Nanobody variants against a Marinococcus cyclase

Target, a cyclase from Marinococcus: MFKGVFEAQTVVPASREEVWNYFGDPVQLEEMTEFPEVEVESSGKTEAGAEIRLYLYFGIWKTVWDSVITYVDAPNAFQDEGKKLPFPFISWKHTHTFQELGPLTGVHDYIEFESVVPAWMVKCFLNGMFKNRKAFVVKQFSTENKRSSAF

Starting nanobody (both chains numbered sequentially): QVQLVESGGGLVQAGGSLRLSCAASERTFNFDAMGWFRQAPGKEREFVAAIYLPVGVIDYADSVKGRFTISRDNNKNTISLQMNSLKPEDTAVYYCAAIDSERRGGIPEFIIHWGQGTQVTVSS

A model of the two together, with the target as the first chain:
Amino acid sequence: MFKGVFEAQTVVPASREEVWNYFGDPVQLEEMTEFPEVEVESSGKTEAGAEIRLYLYFGIWKTVWDSVITYVDAPNAFQDEGKKLPFPFISWKHTHTFQELGPLTGVHDYIEFESVVPAWMVKCFLNGMFKNRKAFVVKQFSTENKRSSAF
Amino acid sequence: QVQLVESGGGLVQAGGSLRLSCAASERTFNFDAMGWFRQAPGKEREFVAAIYLPVGVIDYADSVKGRFTISRDNNKNTISLQMNSLKPEDTAVYYCAAIDSERRGGIPEFIIHWGQGTQVTVSS
Repeated sequence: MFKGVFEAQTVVPASREEVWNYFGDPVQLEEMTEFPEVEVESSGKTEAGAEIRLYLYFGIWKTVWDSVITYVDAPNAFQDEGKKLPFPFISWKHTHTFQELGPLTGVHDYIEFESVVPAWMVKCFLNGMFKNRKAFVVKQFSTENKRSSAF
Repeated sequence: QVQLVESGGGLVQAGGSLRLSCAASERTFNFDAMGWFRQAPGKEREFVAAIYLPVGVIDYADSVKGRFTISRDNNKNTISLQMNSLKPEDTAVYYCAAIDSERRGGIPEFIIHWGQGTQVTVSS
């Protein structure tokens, strides 16, 4: 069994309140993840004890990722942990932190995991996945791509 | 430590143009963002423009959109701000900023690095 840590940093062109509300809604995972396709089974906001079920689709194959929110300190941080995890994961703990940078927000993702495959292989997958997530999130909040301020 | 050096400020008549430049003293390409802020006398520092890295997404404050253009030399940690159609209300000290992260107590924190500022004065 292999242990590892993965980290990612993203500067988002939006207020911490906007970014918190966005990442605190699990349904947003469906848009920010191209592959595998993600379907979220949750109607609640991010609160300690909240449970989230993800259905992951790899073409015709379907698997389940169950998580629980273990910690919330709005609007600074929240943490989720895996309850039922697909191959190759044995454990997963993901800490999300949000730092106010004037009109901008710094997002830090800190993932502690255990897997049946070597940690460097997992980190390679996560690096690719978070690179795409980072690009999507930054573009989502960019003023050049916004329709309007929403109000 | 990272040092940011601005240049290109000065006095210009309304309707004129200026180009600001900012160079980072270290050859790092690990910044998460670079951009410009400004502060007029008696007012709070306000956002002007930024480039978010590595993707290169660009963002402008509404007050300068269409008049100012931010650009970056990808091979040199240098950004520029082309300011056209300048108005007296653009008068301010313009600050270059760059954002990276460093660890404090084992947890990374985002750090904003500021330049010294360059004065832009637009006369009517």

All structures and binding effects described here were computed, not measured.

1. From what the model said, I99V/P108F likely enhanced binding. In CDR3, P108 had touched only target H108, whereas F108 also covered target Q9, plausibly because its ring reached further across the strands. The shorter V99 kept target V11 but lost target L101, as did binder I112. Neither substitution was tested alone. This variant became the template, the best design so far.

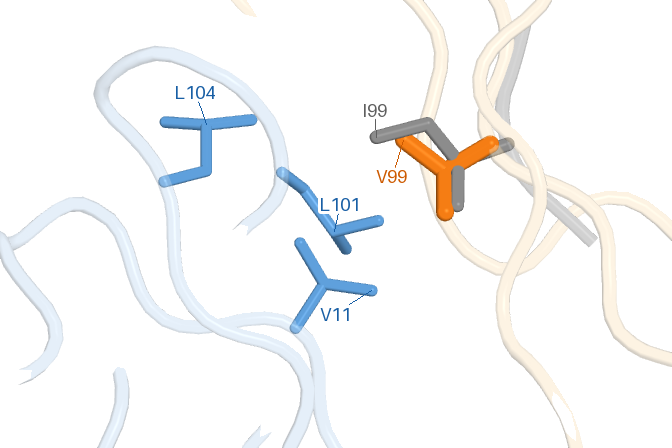
I99V beside target V11, L101 and L104, with the old side chain gray, the new one orange and target residues blue. These views use one predicted model apiece and draw its polar contacts as dashes; some don't hold up in repeat predictions, and the text doesn't count them.

2. In this binder, D32T/F108L reduced predicted binding. T32 in CDR1 added target T10 to its contact with V11, and L108 still lay against target Q9 and H108. With the partners preserved, the cost may have come from losing the flat ring or the negative charge. The template stayed.

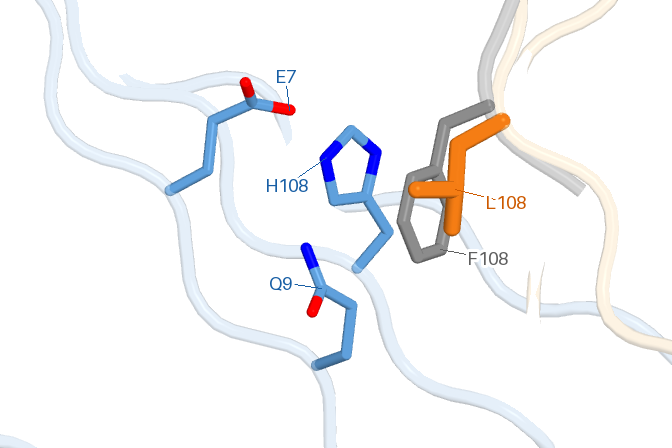
F108L with target E7, Q9 and H108.

3. The P54D/E109D variant was predicted to engage the target about as strongly as the template did, and was not adopted. Two marginal contacts became polar bonds: D54 in CDR2 formed a salt bridge with target K134, and D109 in CDR3 hydrogen-bonded to target Q99. However, binder Y60 and K65 lost their links to target T143 and E144, perhaps cancelling any gain.

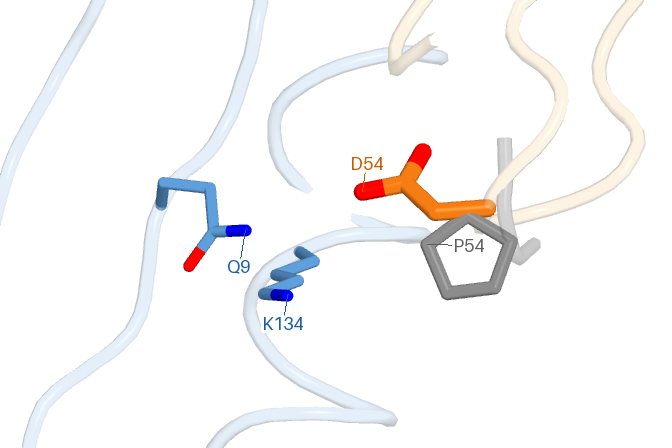
P54D with target Q9 and K134.

4. In the Y52F/V57P/F110Y variant, the binder's modelled hold was weaker, so the template remained. Y110 kept the phenylalanine's extensive CDR3 packing and added hydrogen bonds to the backbone of target T10 and V107. In CDR2, F52 gained target V12, but P57 lost target K139 and binder V55 left target A135. Looser packing on that helix may have outweighed the new bonds.

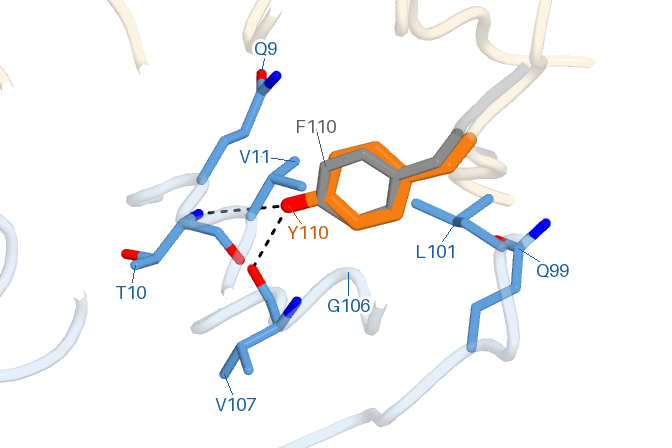
F110Y among target Q9, T10, V11, Q99, L101, G106 and V107.

5. By the model's account, V57F/F108T likely diminished binding greatly, and it was discarded. F57 added target S142 to the valine's contacts with V138 and K139. T108 hydrogen-bonded to target H108 but no longer covered Q9, and binder K65 lost its salt bridge to target E144. A small polar side chain may have been a poor replacement for the ring.

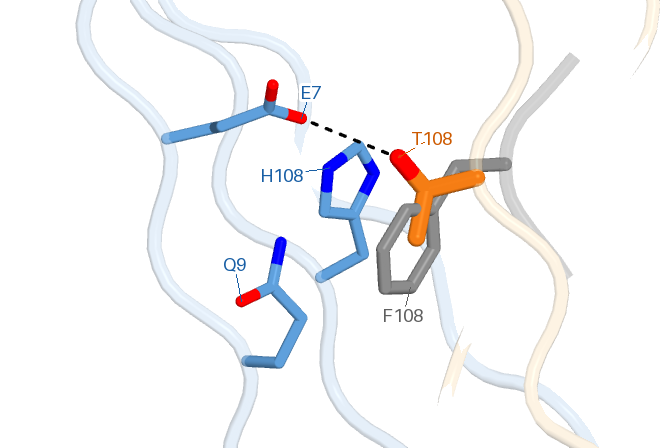
F108T with target E7, Q9 and H108.

6. R103K/F108Y sharply reduced predicted binding, leaving the template in place. K103 in CDR3 preserved the salt bridge to target E7, while Y108 touched E7 as well as target Q9 and H108. Binder K65 again lost target E144. The contacts did not explain so large a drop from two conservative substitutions.

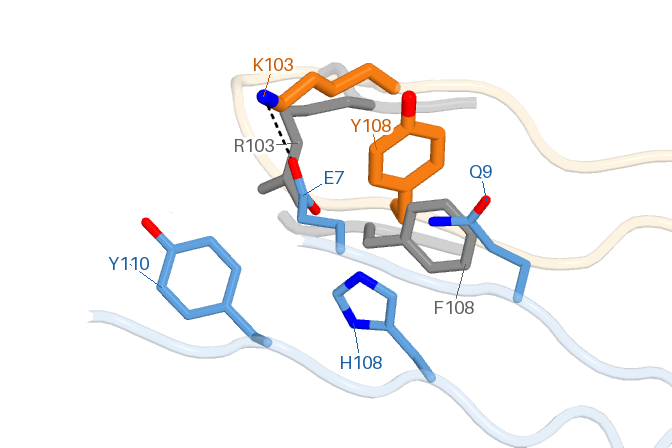
R103K/F108Y with target E7, Q9, H108 and Y110.

7. The Y52F/V99I variant was expected to engage the target far less strongly than the template did, and was dropped. F52 kept the tyrosine's partners, but I99 touched target L101 instead of V11, and the binder shifted. Binder A33, F37 and V55 lost their packing, while F47 reached target P103 and binder R104 reached target E7 and Q9. The larger residue at 99 may have helped unseat the binder from target V11.

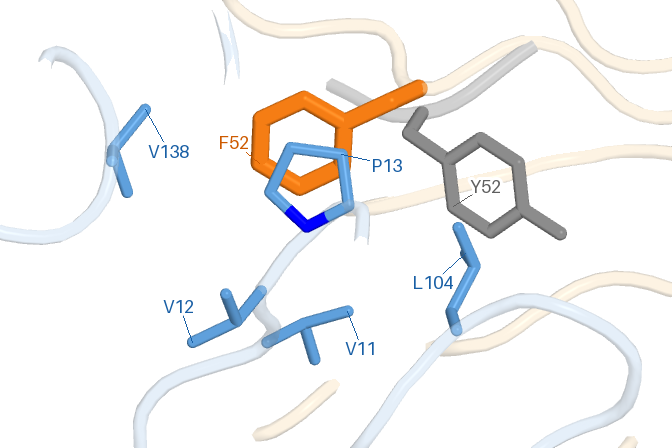
Y52F with target V11, V12, P13, L104 and V138, the old binder laid onto the new pose.

8. In the P54F/F108I variant, the computed hold was weaker, and the template stood. P54 had grazed target K134, but F54 found no stable partner. I108 still touched target Q9 and H108, though binder D62 and K65 lost salt bridges to target R147 and E144. As with leucine, an aliphatic residue at 108 may have covered the strands less well than a ring.

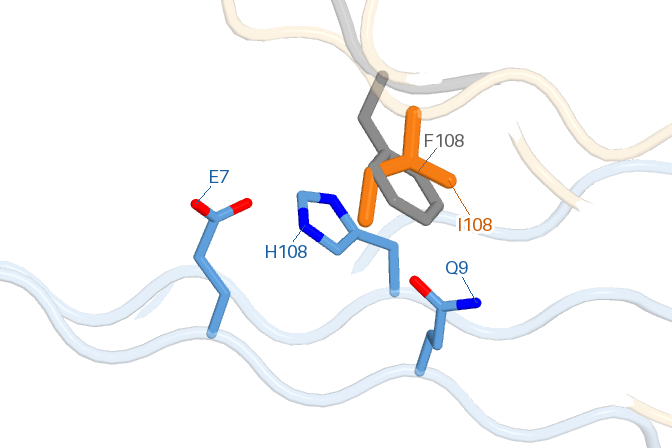
F108I with target E7, Q9 and H108.

9. From what the model said, Y52F/V57A/F108L likely diminished binding, so it was not kept. F52 added target V12, the smaller A57 kept target V138 but lost K139, and L108 retained the ring's partners. Both F52 and L108 had appeared in other unfavorable variants, so the loss could not be assigned to the alanine.

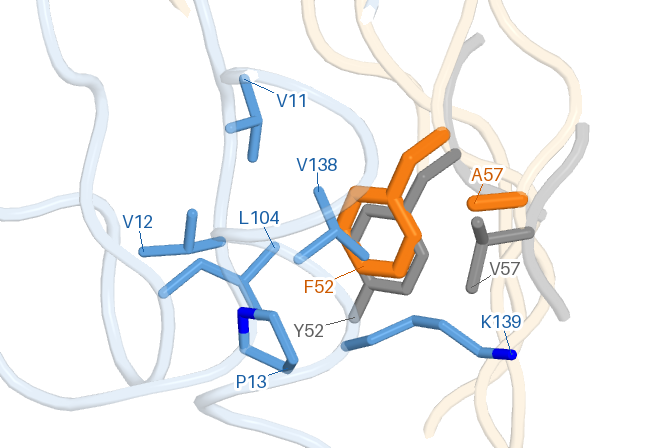
Y52F/V57A with target V11, V12, P13, L104, V138 and K139.

10. In this binder, Y52M/S101P/I112L greatly reduced predicted binding and was rejected. Y52 had packed on target V11, P13 and V138, while binder S101 and I112 had only brushed target Q9 and L101. The variant could not be placed reliably, so its contacts were unknown. Proline restricts the backbone and might have distorted CDR3.

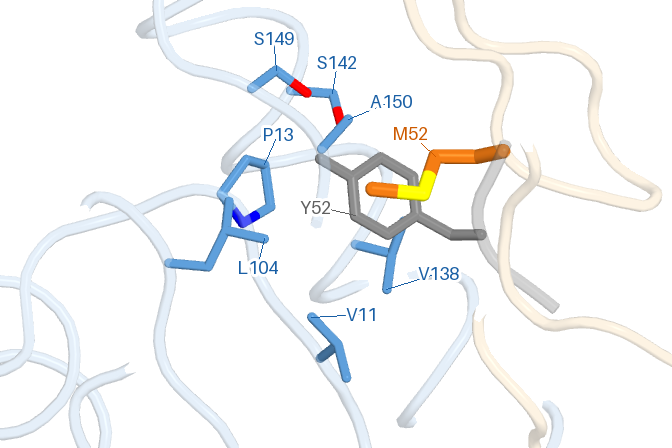
Y52M with target V11, P13, L104, V138, S142, S149 and A150.

11. The F31L/L53K/P54T variant was predicted to engage the target less strongly than the template, which was retained. Binder positions 31 and 53 made no lasting target contact before or after. T54 packed on target K134, A135 and V138, and binder D32 gained target Q9. These added contacts did not account for the decline, which may have arisen within the loops.

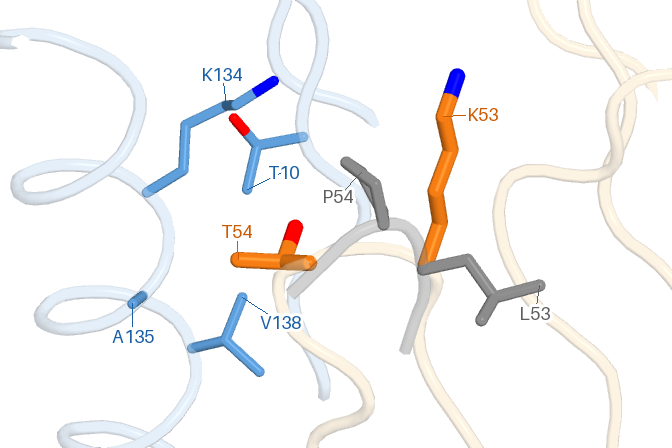
L53K/P54T with target T10, K134, A135 and V138.

12. In the Y52D/D59T variant, the modelled hold was weaker, and the template was unchanged. D52 traded packing on target V11, P13 and V138 for a salt bridge with K134. T59, also in CDR2, kept target S142 but lost the packing and backbone hydrogen bond at T143. A charge seemed ill suited to the nonpolar patch under 52, although either substitution could have been costly.

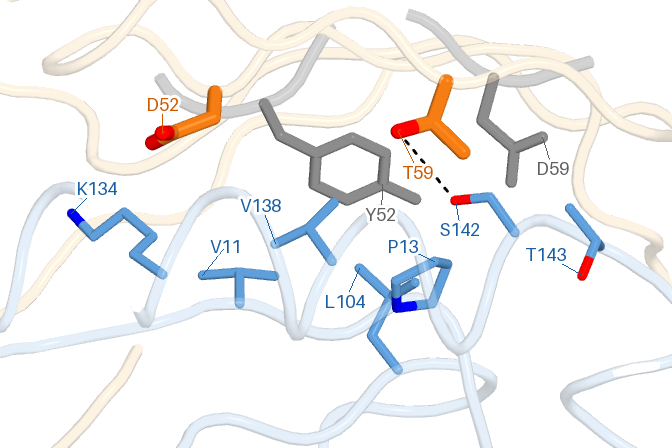
Y52D/D59T with target V11, P13, L104, K134, V138, S142 and T143.

13. According to the model, V55A/V57Y likely diminished binding, and it was set aside. A55 no longer reached target K134 and A135, while Y57 added target S142. Binder D62 and K65 lost their salt bridges. Extra bulk at 57 apparently did not compensate for these losses along the helix and beyond it.

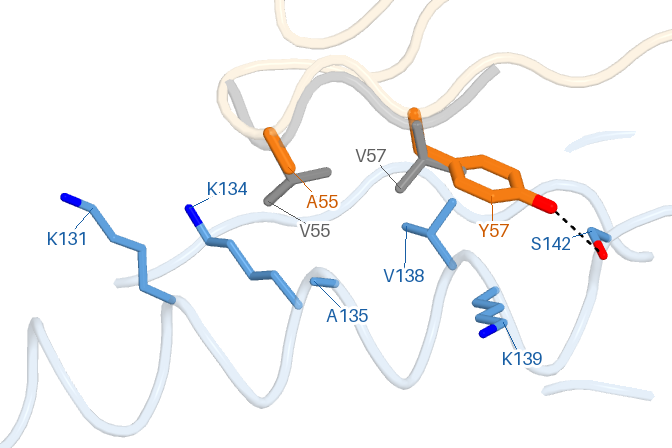
V55A/V57Y with target K131, K134, A135, V138, K139 and S142.

14. Y52M/R104I boosted predicted binding and became the template. M52 kept target V11, P13 and V138 and added V12 and L104, suggesting that a flexible nonpolar chain fitted this patch well. Binder 104 had no steady contact in either form. Binder D32 gained target Q9 and F47 gained target P103, while D59 and Y60 lost backbone hydrogen bonds to target T143. The result suggested that methionine alone had not caused the drop in variant 10.

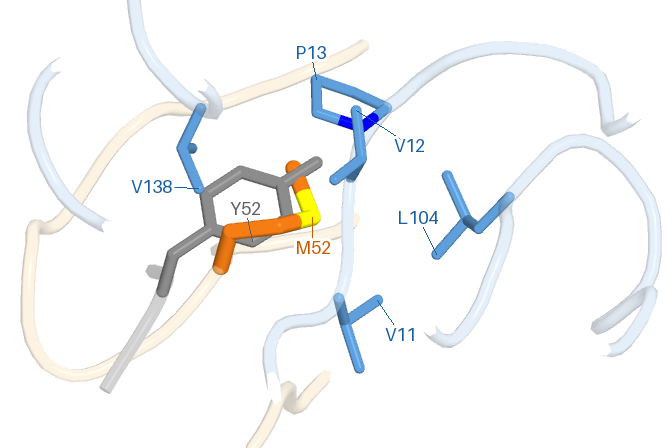
Y52M with target V11, V12, P13, L104 and V138.

15. The S101E/F108W variant was expected to engage the target far less strongly than the new template did, and was discarded. E101 touched target Q9 but lacked the serine's hydrogen bond. W108 bonded to target E7 and kept H108, yet left Q9, as did binder D32. The two larger side chains appeared to disrupt the cluster around target Q9.

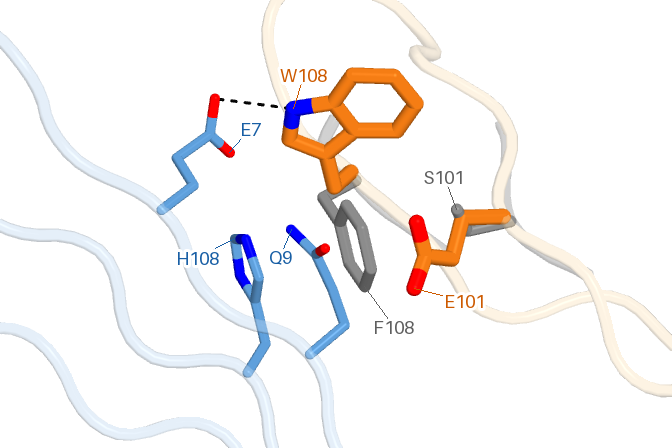
S101E/F108W with target E7, Q9 and H108.

16. In the L53R/F108P variant, the predicted hold was much weaker, so the template stayed. L53 had barely reached target K134, and F108 had covered target Q9 and H108. No dependable binding position emerged. Losing the ring, or putting a positive charge near target K134, could have contributed.

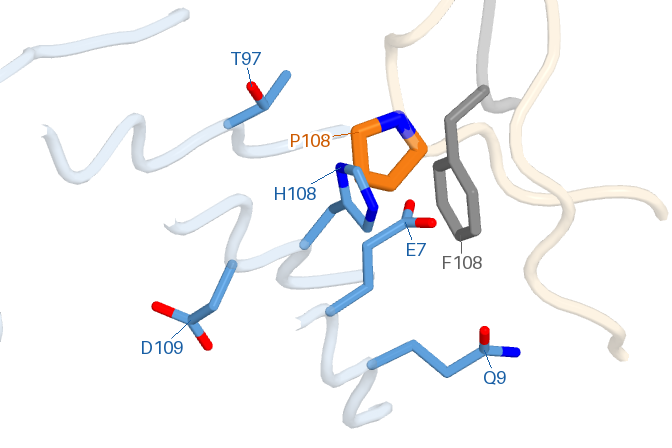
F108P with target E7, Q9, T97, H108 and D109, the variant laid onto the earlier design's pose.

17. From what the model said, V57A/I58T/E109T likely enhanced binding, and it was adopted. V57 had packed on target V138, K139 and S142, which A57 only skimmed. T58 lay lightly against target S142 to E144, T109 remained marginal at target Q99, and binder M52 lost target L104. The contacts offered no clear explanation for the gain.

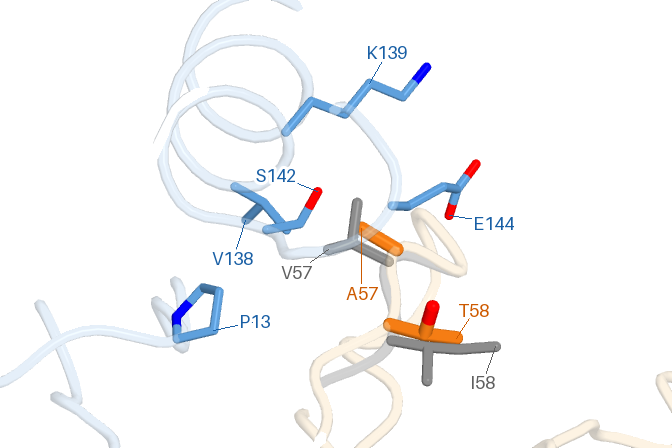
V57A/I58T with target P13, V138, K139, S142 and E144.

The best design carried Y52M/V57A/I58T/I99V/R104I/P108F/E109T. It had a confidently modelled interface and was predicted to bind far better than the starting nanobody.

Final sequence: QVQLVESGGGLVQAGGSLRLSCAASERTFNFDAMGWFRQAPGKEREFVAAIMLPVGATDYADSVKGRFTISRDNNKNTISLQMNSLKPEDTAVYYCAAVDSERIGGIFTFIIHWGQGTQVTVSS

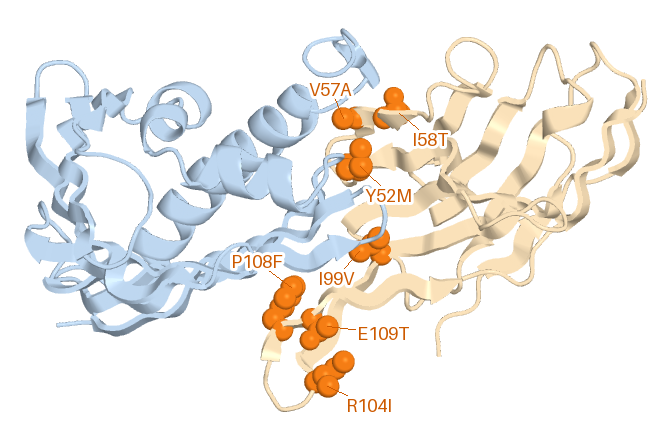
The final complex, with the target pale blue, the binder pale orange and side chains that differ from the start as orange spheres.

The predictions favored a nonpolar core around target V11, supplied by binder A33, M52, V99 and F110. F110 had the broadest contacts, spanning target Q9 to V11 and Q99 to V107, and M52 bridged to target P13 and V138. Binder V55 rested on the helix at target K134 and A135, framework F37 and F47 on target P103, and I112 on target L101. Polar contacts bordered this core: binder D32 and S101 with target Q9, R103 with target E7, and D59 with target T143.

Because substitutions always came in groups, preferences at single positions remained inferences. The clearest was phenylalanine at binder 108, over target Q9 and H108, since every variant replacing it was predicted to bind less well. The predictions also favored valine at 99, a flexible nonpolar residue at 52 and small residues at 57 and 101. They argued against a charge at 52, aromatics at 57, shortening V55, and giving up core packing for an extra hydrogen bond or salt bridge.